Antitoxin PezA, the antidote half of a bacterial toxin-antitoxin pair, posed a mixed chemical problem at this site. Positively charged Arg26 sat close to negatively charged Glu22 and Glu55, while Leu51, Phe56 and Ala25 offered nonpolar surface beside them. A binder had to satisfy the charges without wasting the greasy patches.

The binder was a nanobody, a single antibody domain that grips its target mainly through three loops, CDR1, CDR2 and CDR3. Residues were numbered sequentially along each chain. Every structure and every binding result described here was computed by a model; none was measured.

Target, antitoxin PezA: MDMDIGSRIKKLRKELDLTQTEFAARIGSVQNTVTGYESGRRNPSAPVLSLICREFNVNEEWLREGTGEMFKAAPSSVLDALAEEYGLSNAAYVMVEKFVNLKPEAQETIFNYVREVAAAFQSGDISPTAPAAPDVDLENLTIDQKVELYRQELEREEEAAEKSEVS

Starting nanobody: QVQLVESGGGLVQPRGSLRLSCAASGFIASYYSSSWYRQAPGKEREMVSTITKVDNIANYSDSVKGRFTISRDNAKNTVYLHMNSLKPEDTAVYYCNAIIGGRSPWGQGTQVTVSS

Folding the sequences together gives this model.
């Protein structure tokens, strides 16, 4: 029996043991919208279907066409295997995952930054003093706090330049 | 072995505050949708808060909106529920949950008791 997309959304929600309200909350939507999808009164857009698949790890072929398995495999990607073998911290795992998903241009920018830092270390010009990562919420900094952080960075750069001239 | 372990429950005075923690192991919690639920004696489990994996959007039930805050610390692989202005009606066992494809692991629960 062919099922429509609304019936598959309902099947997914029931398999996850979620009410319509709970399902809606997990995709940033409201109950009435999910009810409309399940009844067929609303046709979910391609972006909505993609969002559902990303949020719940559902195969797009299954949700769109009813073919294959409902869920993607558990986290057993190559990255998960790497993390297990080398004992990656959670921070290291996230860093690698985000990096591999960057566009090539962004990856190259990061490589160029690393090259520049490495060249500075090899030449002996400086040992860059990285500021301690601020524990502050940058979105809530006042203008005065933002100016002070920037001023401190400029002072470190001036100090580094003066030290390199003494050699 | 996928596990969730809740902690931070206890006895607290009305209008008091608690922070619940849900430590995940065997998976990266930020890659999955996470929720806090609670169950009072003789009542069905109810959703308290969710946080989406895409964009970290938080949602709350009406009974806790404005008083509770869900958050994540990805470095610690932990989801938090910050509870403020606690009321006797908030007394329950609190559970965290994550949606991992066809599995939905639950923690063991942590008791929160708000005295009158």
């Amino acid at each position: 029996m062919d099922m429509d997309i609304g019936s598959r959304i309902k099947k997914l929600r029931k398999e996850l043991d979620l009410t319509q309200t709970e399902f809606a909350a997990r995709i940033g939507s409201v109950q009435n919208t999910v009810t409309g999808y399940e009844s067929g009164r609303r046709n979910p857009s391609a972006p909505v279907l993609s969002l559902i698949c990303r949020e719940f790890n559902v195969n797009e072929e299954w949700l769109r066409e009813g073919t294959g398995e409902m869920f993607k495999a558990a986290p057993s990607s190559v990255l998960d295997a790497l993390a297990e073998e080398y004992g990656l911290s959670n921070a290291a795992y996230v860093m690698v995952e985000k990096f591999v998903n960057l566009k090539p241009e962004a990856q190259e920018t990061i490589f160029n930054y690393v090259r520049e830092v490495a060249a500075a270390f090899q030449s002996g010009d400086i040992s860059p003093t990285a500021p301690a990562a601020p524990d502050v919420d940058l979105e809530n900094l006042t203008i005065d706090q933002k100016v002070e952080l920037y001023r401190q960075e400029l002072e470190r750069e001036e100090e580094a330049a003066e030290k390199s001239e003494v050699s | 072995q996928v596990q969730l372990v809740e902690s931070g429950g206890g006895l607290v005075q009305p209008r008091g505050s608690l922070r619940l923690s849900c430590a995940a192991s065997g998976f990266i919690a930020s890659y999955y949708s996470s929720s806090w639920y609670r169950q009072a004696p003789g009542k069905e489990r109810e959703m308290v808060s969710t946080i989406t994996k895409v964009d970290n959007i938080a949602n709350y039930s009406d009974s806790v909106k404005g008083r509770f805050t869900i958050s994540r610390d990805n470095a610690k692989n932990t989801v938090y529920l910050h509870m403020n202005s606690l009321k006797p009606e908030d007394t329950a066992v609190y559970y965290c949950n994550a949606i991992i494809g066809g599995r939905s692991p639950w923690g063991q629960g942590t008791q929160v008791t708000v005295s009158s």

In the starting design, the first reference, CDR1 residues Ile28 and Tyr31 packed against target Tyr93, and Ser33 and Ser35 hydrogen-bonded to Arg26. In CDR2, Lys53 and Val54 met the stretch from Leu51 to Glu55. In CDR3, Asn97 hydrogen-bonded to Arg26, and Ile99 packed on Arg26 and Phe56.

## Variant 1: Ser33, Thr52 and Gly101

The edits were threonine in place of Ser33 (CDR1), arginine in place of Thr52 (CDR2) and serine in place of Gly101 (CDR3). Ser33 hydrogen-bonded to target Arg26 and Glu55, Thr52 packed on Arg26, and Gly101 lightly touched Leu16, Phe56, Asn57 and Phe71.

Predicted binding was reduced, and the reference stood. The model could not place this variant reliably, so its new contacts are unknown. One plausible factor was repulsion between the new arginine and target Arg26, both positively charged.

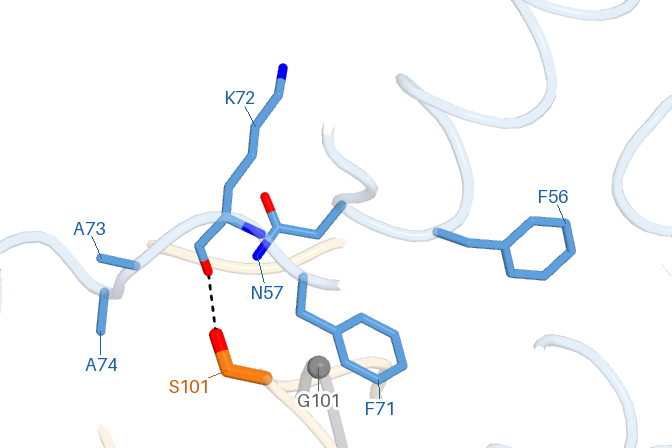
Serine in place of Gly101, with the old side chain in gray, the new one in orange and target residues Phe56, Asn57, Phe71, Lys72, Ala73 and Ala74 in blue. Here and below, any dashes link polar atoms that lie close in one sampled model; the text follows the consensus of the predictions, so the two can differ.

## Variant 2: Tyr31, Gly101 and Gly102

Here histidine took the place of Tyr31 in CDR1, while leucine replaced Gly101 and serine replaced Gly102 in CDR3. Tyr31 packed on target Tyr93; the two glycines made only light contact, both with Phe71 and Gly101 also with Leu16, Phe56 and Asn57.

Against the unchanged starting design, predicted binding was reduced. No trustworthy placement emerged, and nothing separates the effects of the three edits.

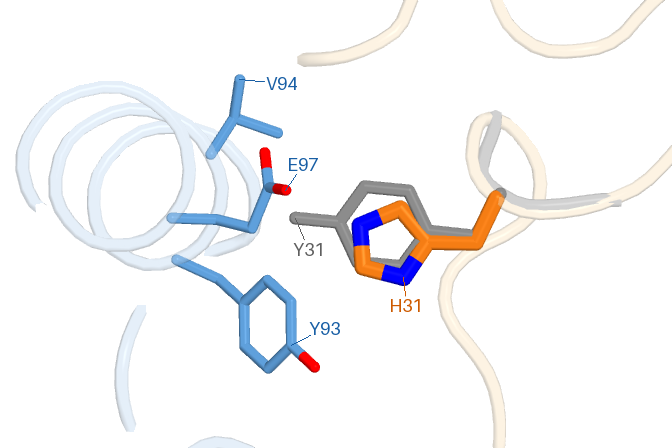
Histidine in place of Tyr31, laid onto the earlier design's pose, near target residues Tyr93, Val94 and Glu97.

## Variant 3: Ser33

A single edit put glutamine in place of Ser33. In the reference, this small CDR1 residue hydrogen-bonded to Arg26 through both its backbone and its side chain, and also bonded to and packed on Glu55.

Predicted binding was reduced by this edit alone, so serine was kept. The model gave no dependable view of the glutamine. Its greater bulk may have been hard to fit where serine had sat between two charged residues.

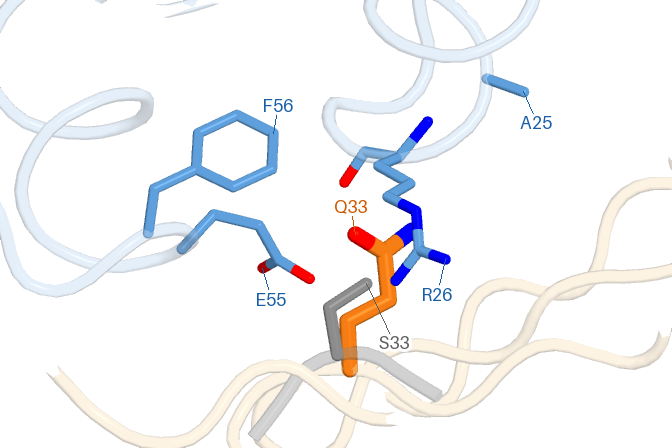
Glutamine in place of Ser33, laid onto the earlier design's pose, near target residues Ala25, Arg26, Glu55 and Phe56.

## Variant 4: Lys53, Gly101 and Ser104

The edits were alanine in place of Lys53 (CDR2), serine in place of Gly101 and asparagine in place of Ser104 (both CDR3). The Lys53 side chain hydrogen-bonded to the backbone of Arg54 and packed on Arg54 and Glu55, while its own backbone bonded to Glu55. Gly101 touched the target lightly, and Ser104 grazed Leu16.

Predicted binding was improved, and all three edits were carried into a new reference. The nanobody shifted on the target. Ser101 now hydrogen-bonded to the backbone of Lys72 and packed on Ala74, Asn104 bonded to the backbone of Leu16, and Ala53 kept only its backbone bond to Glu55. Ile28 and Tyr31 left Tyr93, and Ser33 lost its bond to Glu55. The new polar contacts from CDR3 to the target's backbone may have outweighed these losses, but the edits were not tested apart.

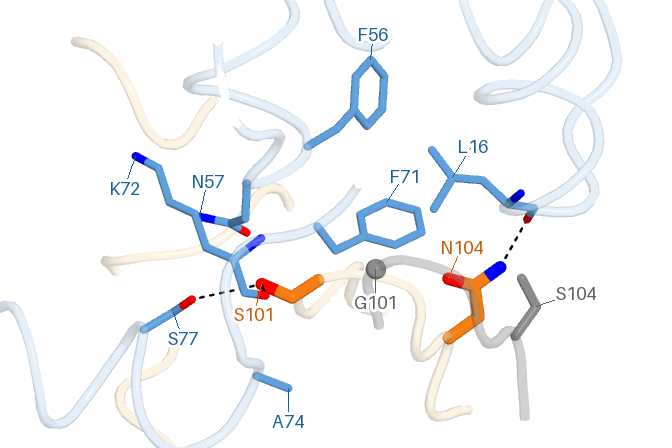
Serine in place of Gly101 and asparagine in place of Ser104, near target residues Leu16, Phe56, Asn57, Phe71, Lys72, Ala74 and Ser77.

## Variant 5: Phe27, Ala29 and Asn104

Glutamine replaced Phe27 and leucine replaced Ala29, both in CDR1 and without steady target contact. Arginine replaced Asn104, whose side chain hydrogen-bonded to the backbone of Leu16.

Predicted binding was reduced relative to the new reference, which was retained. Yet Arg104 bonded to the backbone of both Leu16 and Asp17 and packed on Leu16 and Leu18, though it lay near the like charge of Arg26. Tyr37 gained a hydrogen bond to Glu22. The contacts do not explain the loss.

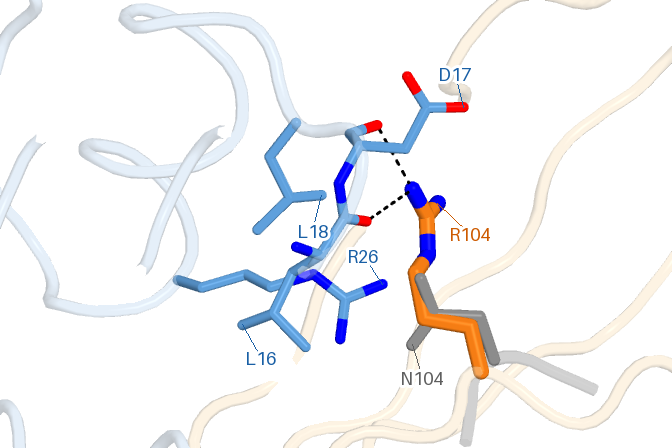
Arginine in place of Asn104, near target residues Leu16, Asp17, Leu18 and Arg26.

## Variant 6: Tyr31, Ile99 and Asn104

Asparagine replaced Tyr31, leucine replaced Ile99 and arginine again replaced Asn104. In the reference, Tyr31 packed on Ala81, Ile99 on Leu18, Arg26 and Phe56, and Asn104 bonded to the backbone of Leu16.

Predicted binding was greatly reduced, and none of the edits was kept. With no reliable placement to inspect, the cause remained open and could not be assigned to any one edit.

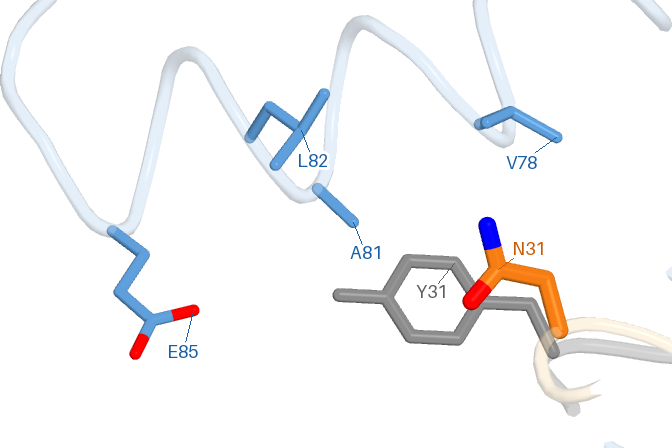
Asparagine in place of Tyr31, laid onto the earlier design's pose, near target residues Val78, Ala81, Leu82 and Glu85.

## Variant 7: Ala29, Tyr31 and Asn59

The edits were leucine in place of Ala29 and glycine in place of Tyr31, both in CDR1, and leucine in place of Asn59 in CDR2. Ala29 had no steady contact, Tyr31 packed on Ala81, and the Asn59 side chain hydrogen-bonded to the backbone of Ala25.

Improved predicted binding made this the reference, with all three edits retained. The pose moved again: Leu59 packed on Ala25 and Arg26, residues 29 and 31 made no steady contact, and Ser33 lost its hydrogen bonds to Arg26. Leucine's nonpolar side chain may have suited the surface around Ala25, though its share of the gain was not isolated.

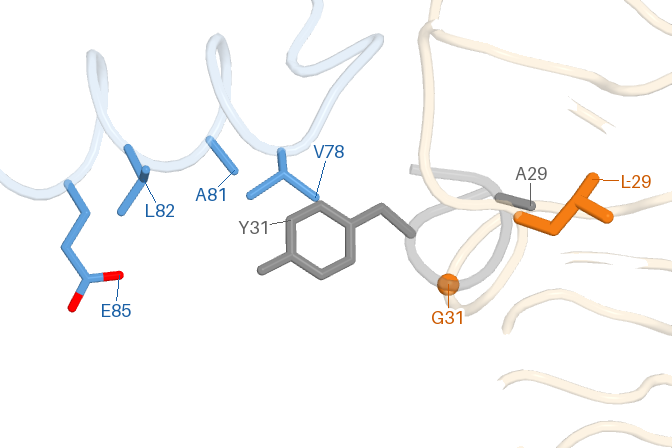
Glycine in place of Tyr31 and leucine in place of Ala29, near target residues Val78, Ala81, Leu82 and Glu85.

## Variant 8: Phe27, Ser33 and Ile99

Glutamine replaced Phe27, glycine replaced Ser33 and alanine replaced Ile99. Phe27 had no steady contact, Ser33 now only brushed Arg26 and Glu55, and Ile99 packed on Phe56.

The model gave a large reduction in predicted binding, leaving the reference as it was. The pose was too uncertain to read. Alanine offers less nonpolar surface than isoleucine to set against Phe56, which may have contributed.

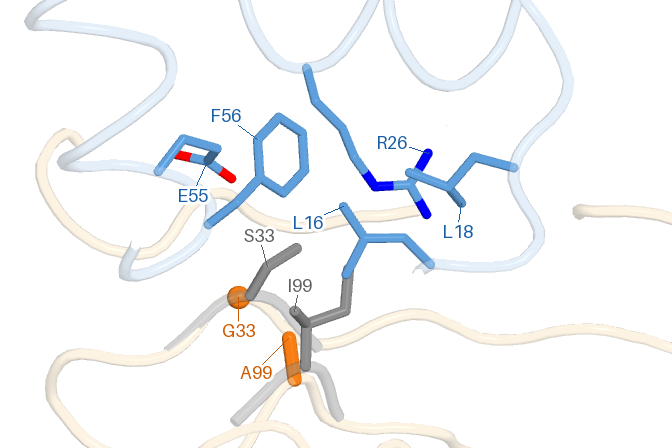
Alanine in place of Ile99 and glycine in place of Ser33, laid onto the earlier design's pose, near target residues Leu16, Leu18, Arg26, Glu55 and Phe56.

## Variant 9: Asn104

Arginine replaced Asn104, this time alone. After the earlier shift in pose, the asparagine only skimmed Glu15 and Leu16.

Predicted binding was improved, and Arg104 entered the reference. Its side chain hydrogen-bonded to the backbone of Leu16 and Asp17 and packed on Leu16, despite lying near Arg26. The longer polar side chain probably helped by reaching backbone that asparagine no longer bonded.

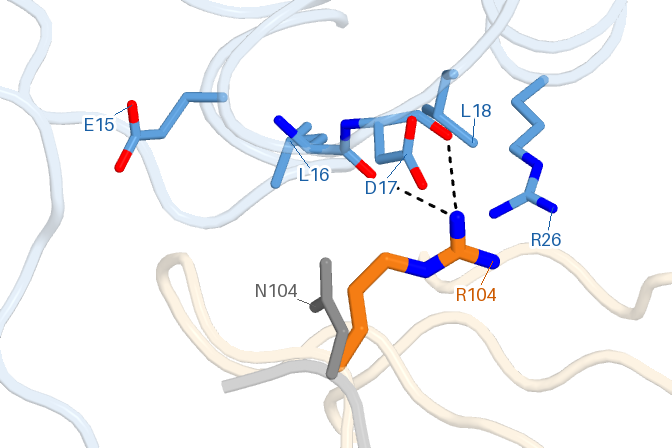
Arginine in place of Asn104, near target residues Glu15, Leu16, Asp17, Leu18 and Arg26.

## Variant 10: Ile100

Tyrosine replaced Ile100, a CDR3 residue in faint contact with Ala74 and Pro75.

Predicted binding was essentially unchanged, and isoleucine stayed. Tyr100 packed on Ala74 and Ile28 gained packing on Leu82, but Ser101 lost its hydrogen bond to the backbone of Lys72. These gains and losses may have offset one another.

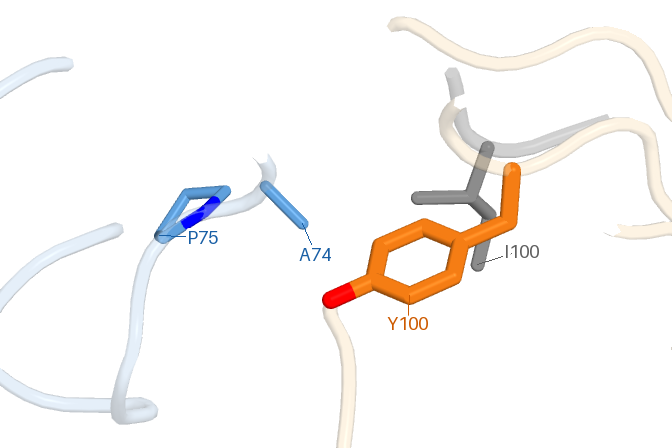
Tyrosine in place of Ile100, near target residues Ala74 and Pro75.

## Variant 11: Tyr32, Ser101 and Gly102

Leucine replaced Tyr32 in CDR1, while glutamate replaced Ser101 and serine replaced Gly102 in CDR3. Tyr32 packed on Asn57 and Pro75, Ser101 bonded to the backbone of Lys72 and packed on Ala74, and Gly102 grazed Leu16 and Phe71.

Predicted binding was greatly reduced, and the reference was unaltered. Leu32 kept its packing on Asn57 but not on Pro75. Glu101 bonded to Lys72 backbone to backbone and packed on Ala73, and Ser102 made only light contact. Ser33 even gained bonds to Arg26 and Glu55. Losing the aromatic contact with Pro75 may have mattered, but the contacts do not account for so large a drop.

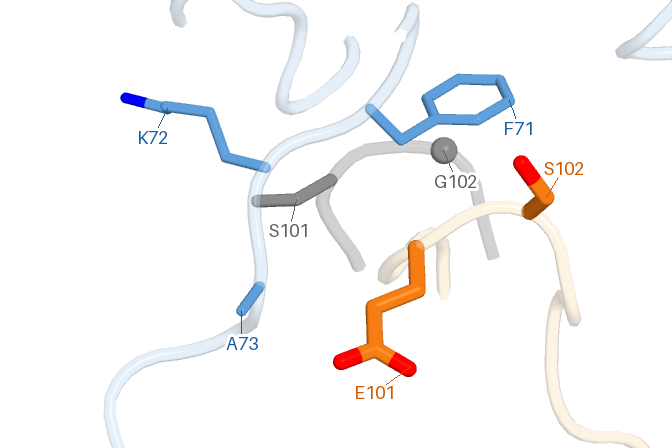
Glutamate in place of Ser101 and serine in place of Gly102, with the old binder laid onto the new pose, near target residues Phe71, Lys72 and Ala73.

## Variant 12: Ile28, Ser101 and Gly102

The edits were leucine in place of Ile28, phenylalanine in place of Ser101 and leucine in place of Gly102. Ile28 had no steady contact; Ser101 and Gly102 held the contacts just described for the reference.

Again predicted binding was greatly reduced, and no edit was carried forward. The new contacts could not be determined. Two bulky side chains in place of small neighbors may have crowded this part of CDR3.

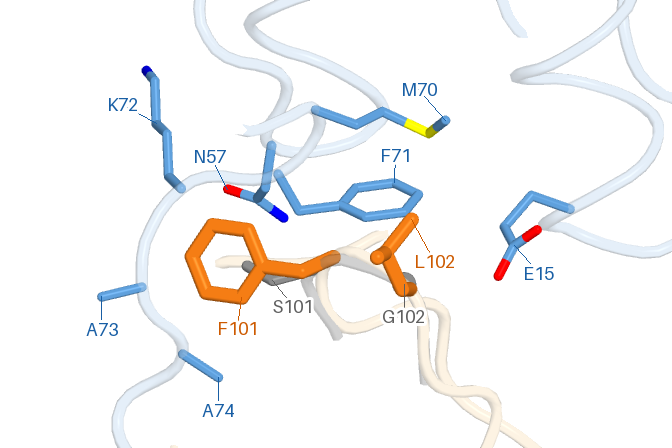
Phenylalanine in place of Ser101 and leucine in place of Gly102, laid onto the earlier design's pose, near target residues Glu15, Asn57, Met70, Phe71, Lys72, Ala73 and Ala74.

## Variant 13: Gly26, Thr50 and Gly102

Isoleucine replaced the binder's Gly26 in CDR1, leucine replaced Thr50 in CDR2 and tyrosine replaced Gly102. Gly26 grazed Pro75, Thr50 hydrogen-bonded to and packed on target Arg26, and Gly102 touched Leu16 and Phe71 lightly.

A large reduction in predicted binding followed, and the reference held. No pose was clear enough to interpret. Leucine's side chain cannot form the hydrogen bond that threonine's can, a possible cost beside Arg26.

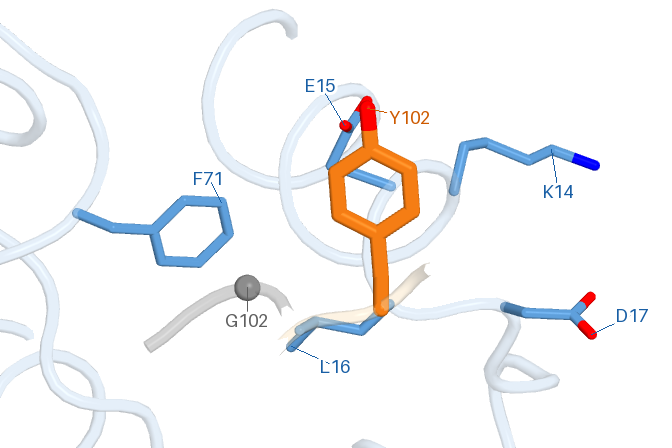
Tyrosine in place of Gly102, laid onto the earlier design's pose, near target residues Lys14, Glu15, Leu16, Asp17 and Phe71.

## Variant 14: Ile28, Ala53 and Leu59

Threonine replaced Ile28, serine replaced Ala53 and asparagine returned in place of Leu59. Ile28 had no steady contact, Ala53 packed on Glu55 and bonded to it through its backbone, and Leu59 packed on Ala25 and Arg26.

Predicted binding was greatly reduced, so the edits were dropped. Ser53 added a hydrogen bond to Glu55, Asn59 regained its bond to the backbone of Ala25, and Ser33 again bonded to Arg26. Meanwhile, Thr50 lost its bond to Arg26, and Val54 lost both its packing on Leu51 and its backbone bond to Glu55. Those CDR2 losses may have outweighed the new polar contacts.

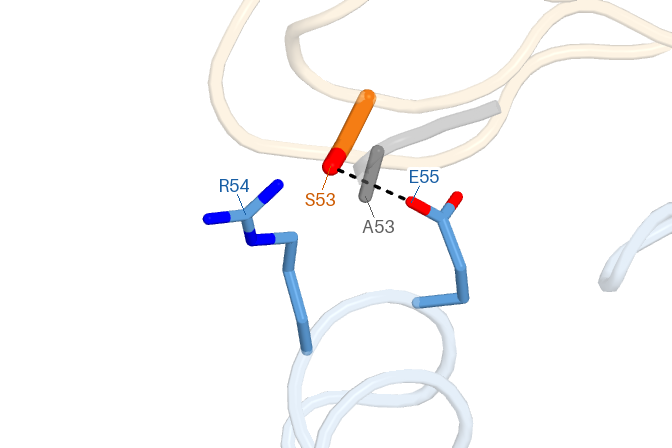
Serine in place of Ala53, near target residues Arg54 and Glu55.

## Variant 15: Tyr32

Serine alone replaced Tyr32, which packed on Asn57 and Pro75.

Predicted binding was reduced, and tyrosine remained. Ser32 made no steady contact and the pose shifted. Ser33 gained bonds to Arg26 and Glu55 and Ile99 packed on Leu18, but Thr50 lost its bond to Arg26. Serine lacks the broad aromatic surface that tyrosine had laid against Asn57 and Pro75, which probably explains part of the loss.

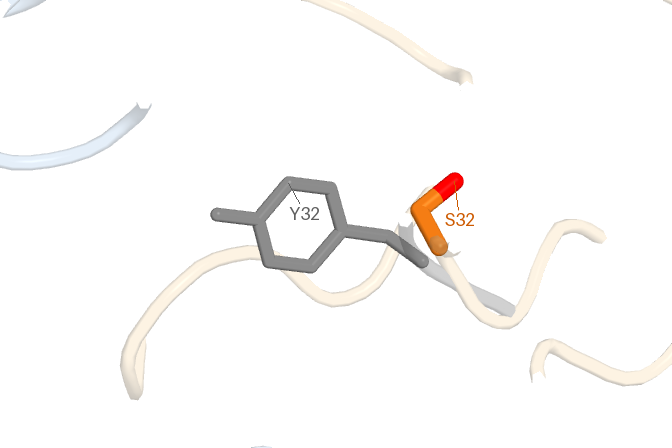
Serine in place of Tyr32, with the old binder laid onto the new pose and no target residue close enough to be drawn.

## The resulting design

The overall best was the reference set by variant 9. It combined Leu29, Gly31, Ala53, Leu59, Ser101 and Arg104, and its predicted binding was greatly improved over the starting design. Confidence in its modelled interface was moderate.

Final nanobody: QVQLVESGGGLVQPRGSLRLSCAASGFILSGYSSSWYRQAPGKEREMVSTITAVDNIALYSDSVKGRFTISRDNAKNTVYLHMNSLKPEDTAVYYCNAIISGRRPWGQGTQVTVSS

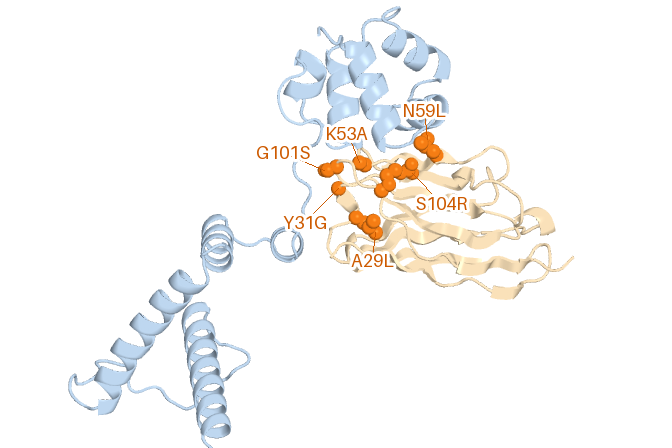
The whole final complex, with the target in pale blue, the binder in pale orange and the side chains that differ from the start as orange spheres.

## What this target wants from a binder

The predictions favored a polar grip on exposed backbone combined with compact nonpolar contacts. The clearest lessons came from single edits. At position 104, a long polar side chain was favored: arginine improved on asparagine when tested alone, although it also appeared in two weaker combinations. At position 32, tyrosine was favored over serine for packing on Asn57 and Pro75. At position 33, glutamine was disfavored; threonine and glycine also appeared only in weaker combinations, so serine was the safer choice. Position 100 tolerated either isoleucine or tyrosine.

Other lessons were less certain because edits came together. Small Ser101 accompanied one gain and one loss, whereas leucine, glutamate and phenylalanine there appeared only in losses. Ala53 and Leu59 arrived with gains, and replacing both, along with Ile28, coincided with a large loss. Thr50 and Ile99 were best left in place, the first for its polar contact with Arg26 and the second for its nonpolar contact with Phe56. Every replacement of Gly102 fell in a weaker combination.

The predictions therefore advised against bulk at positions 101 and 102, against giving up the aromatic ring at 32, and against judging an edit by its contact count alone: several variants gained hydrogen bonds and were still predicted to bind less well.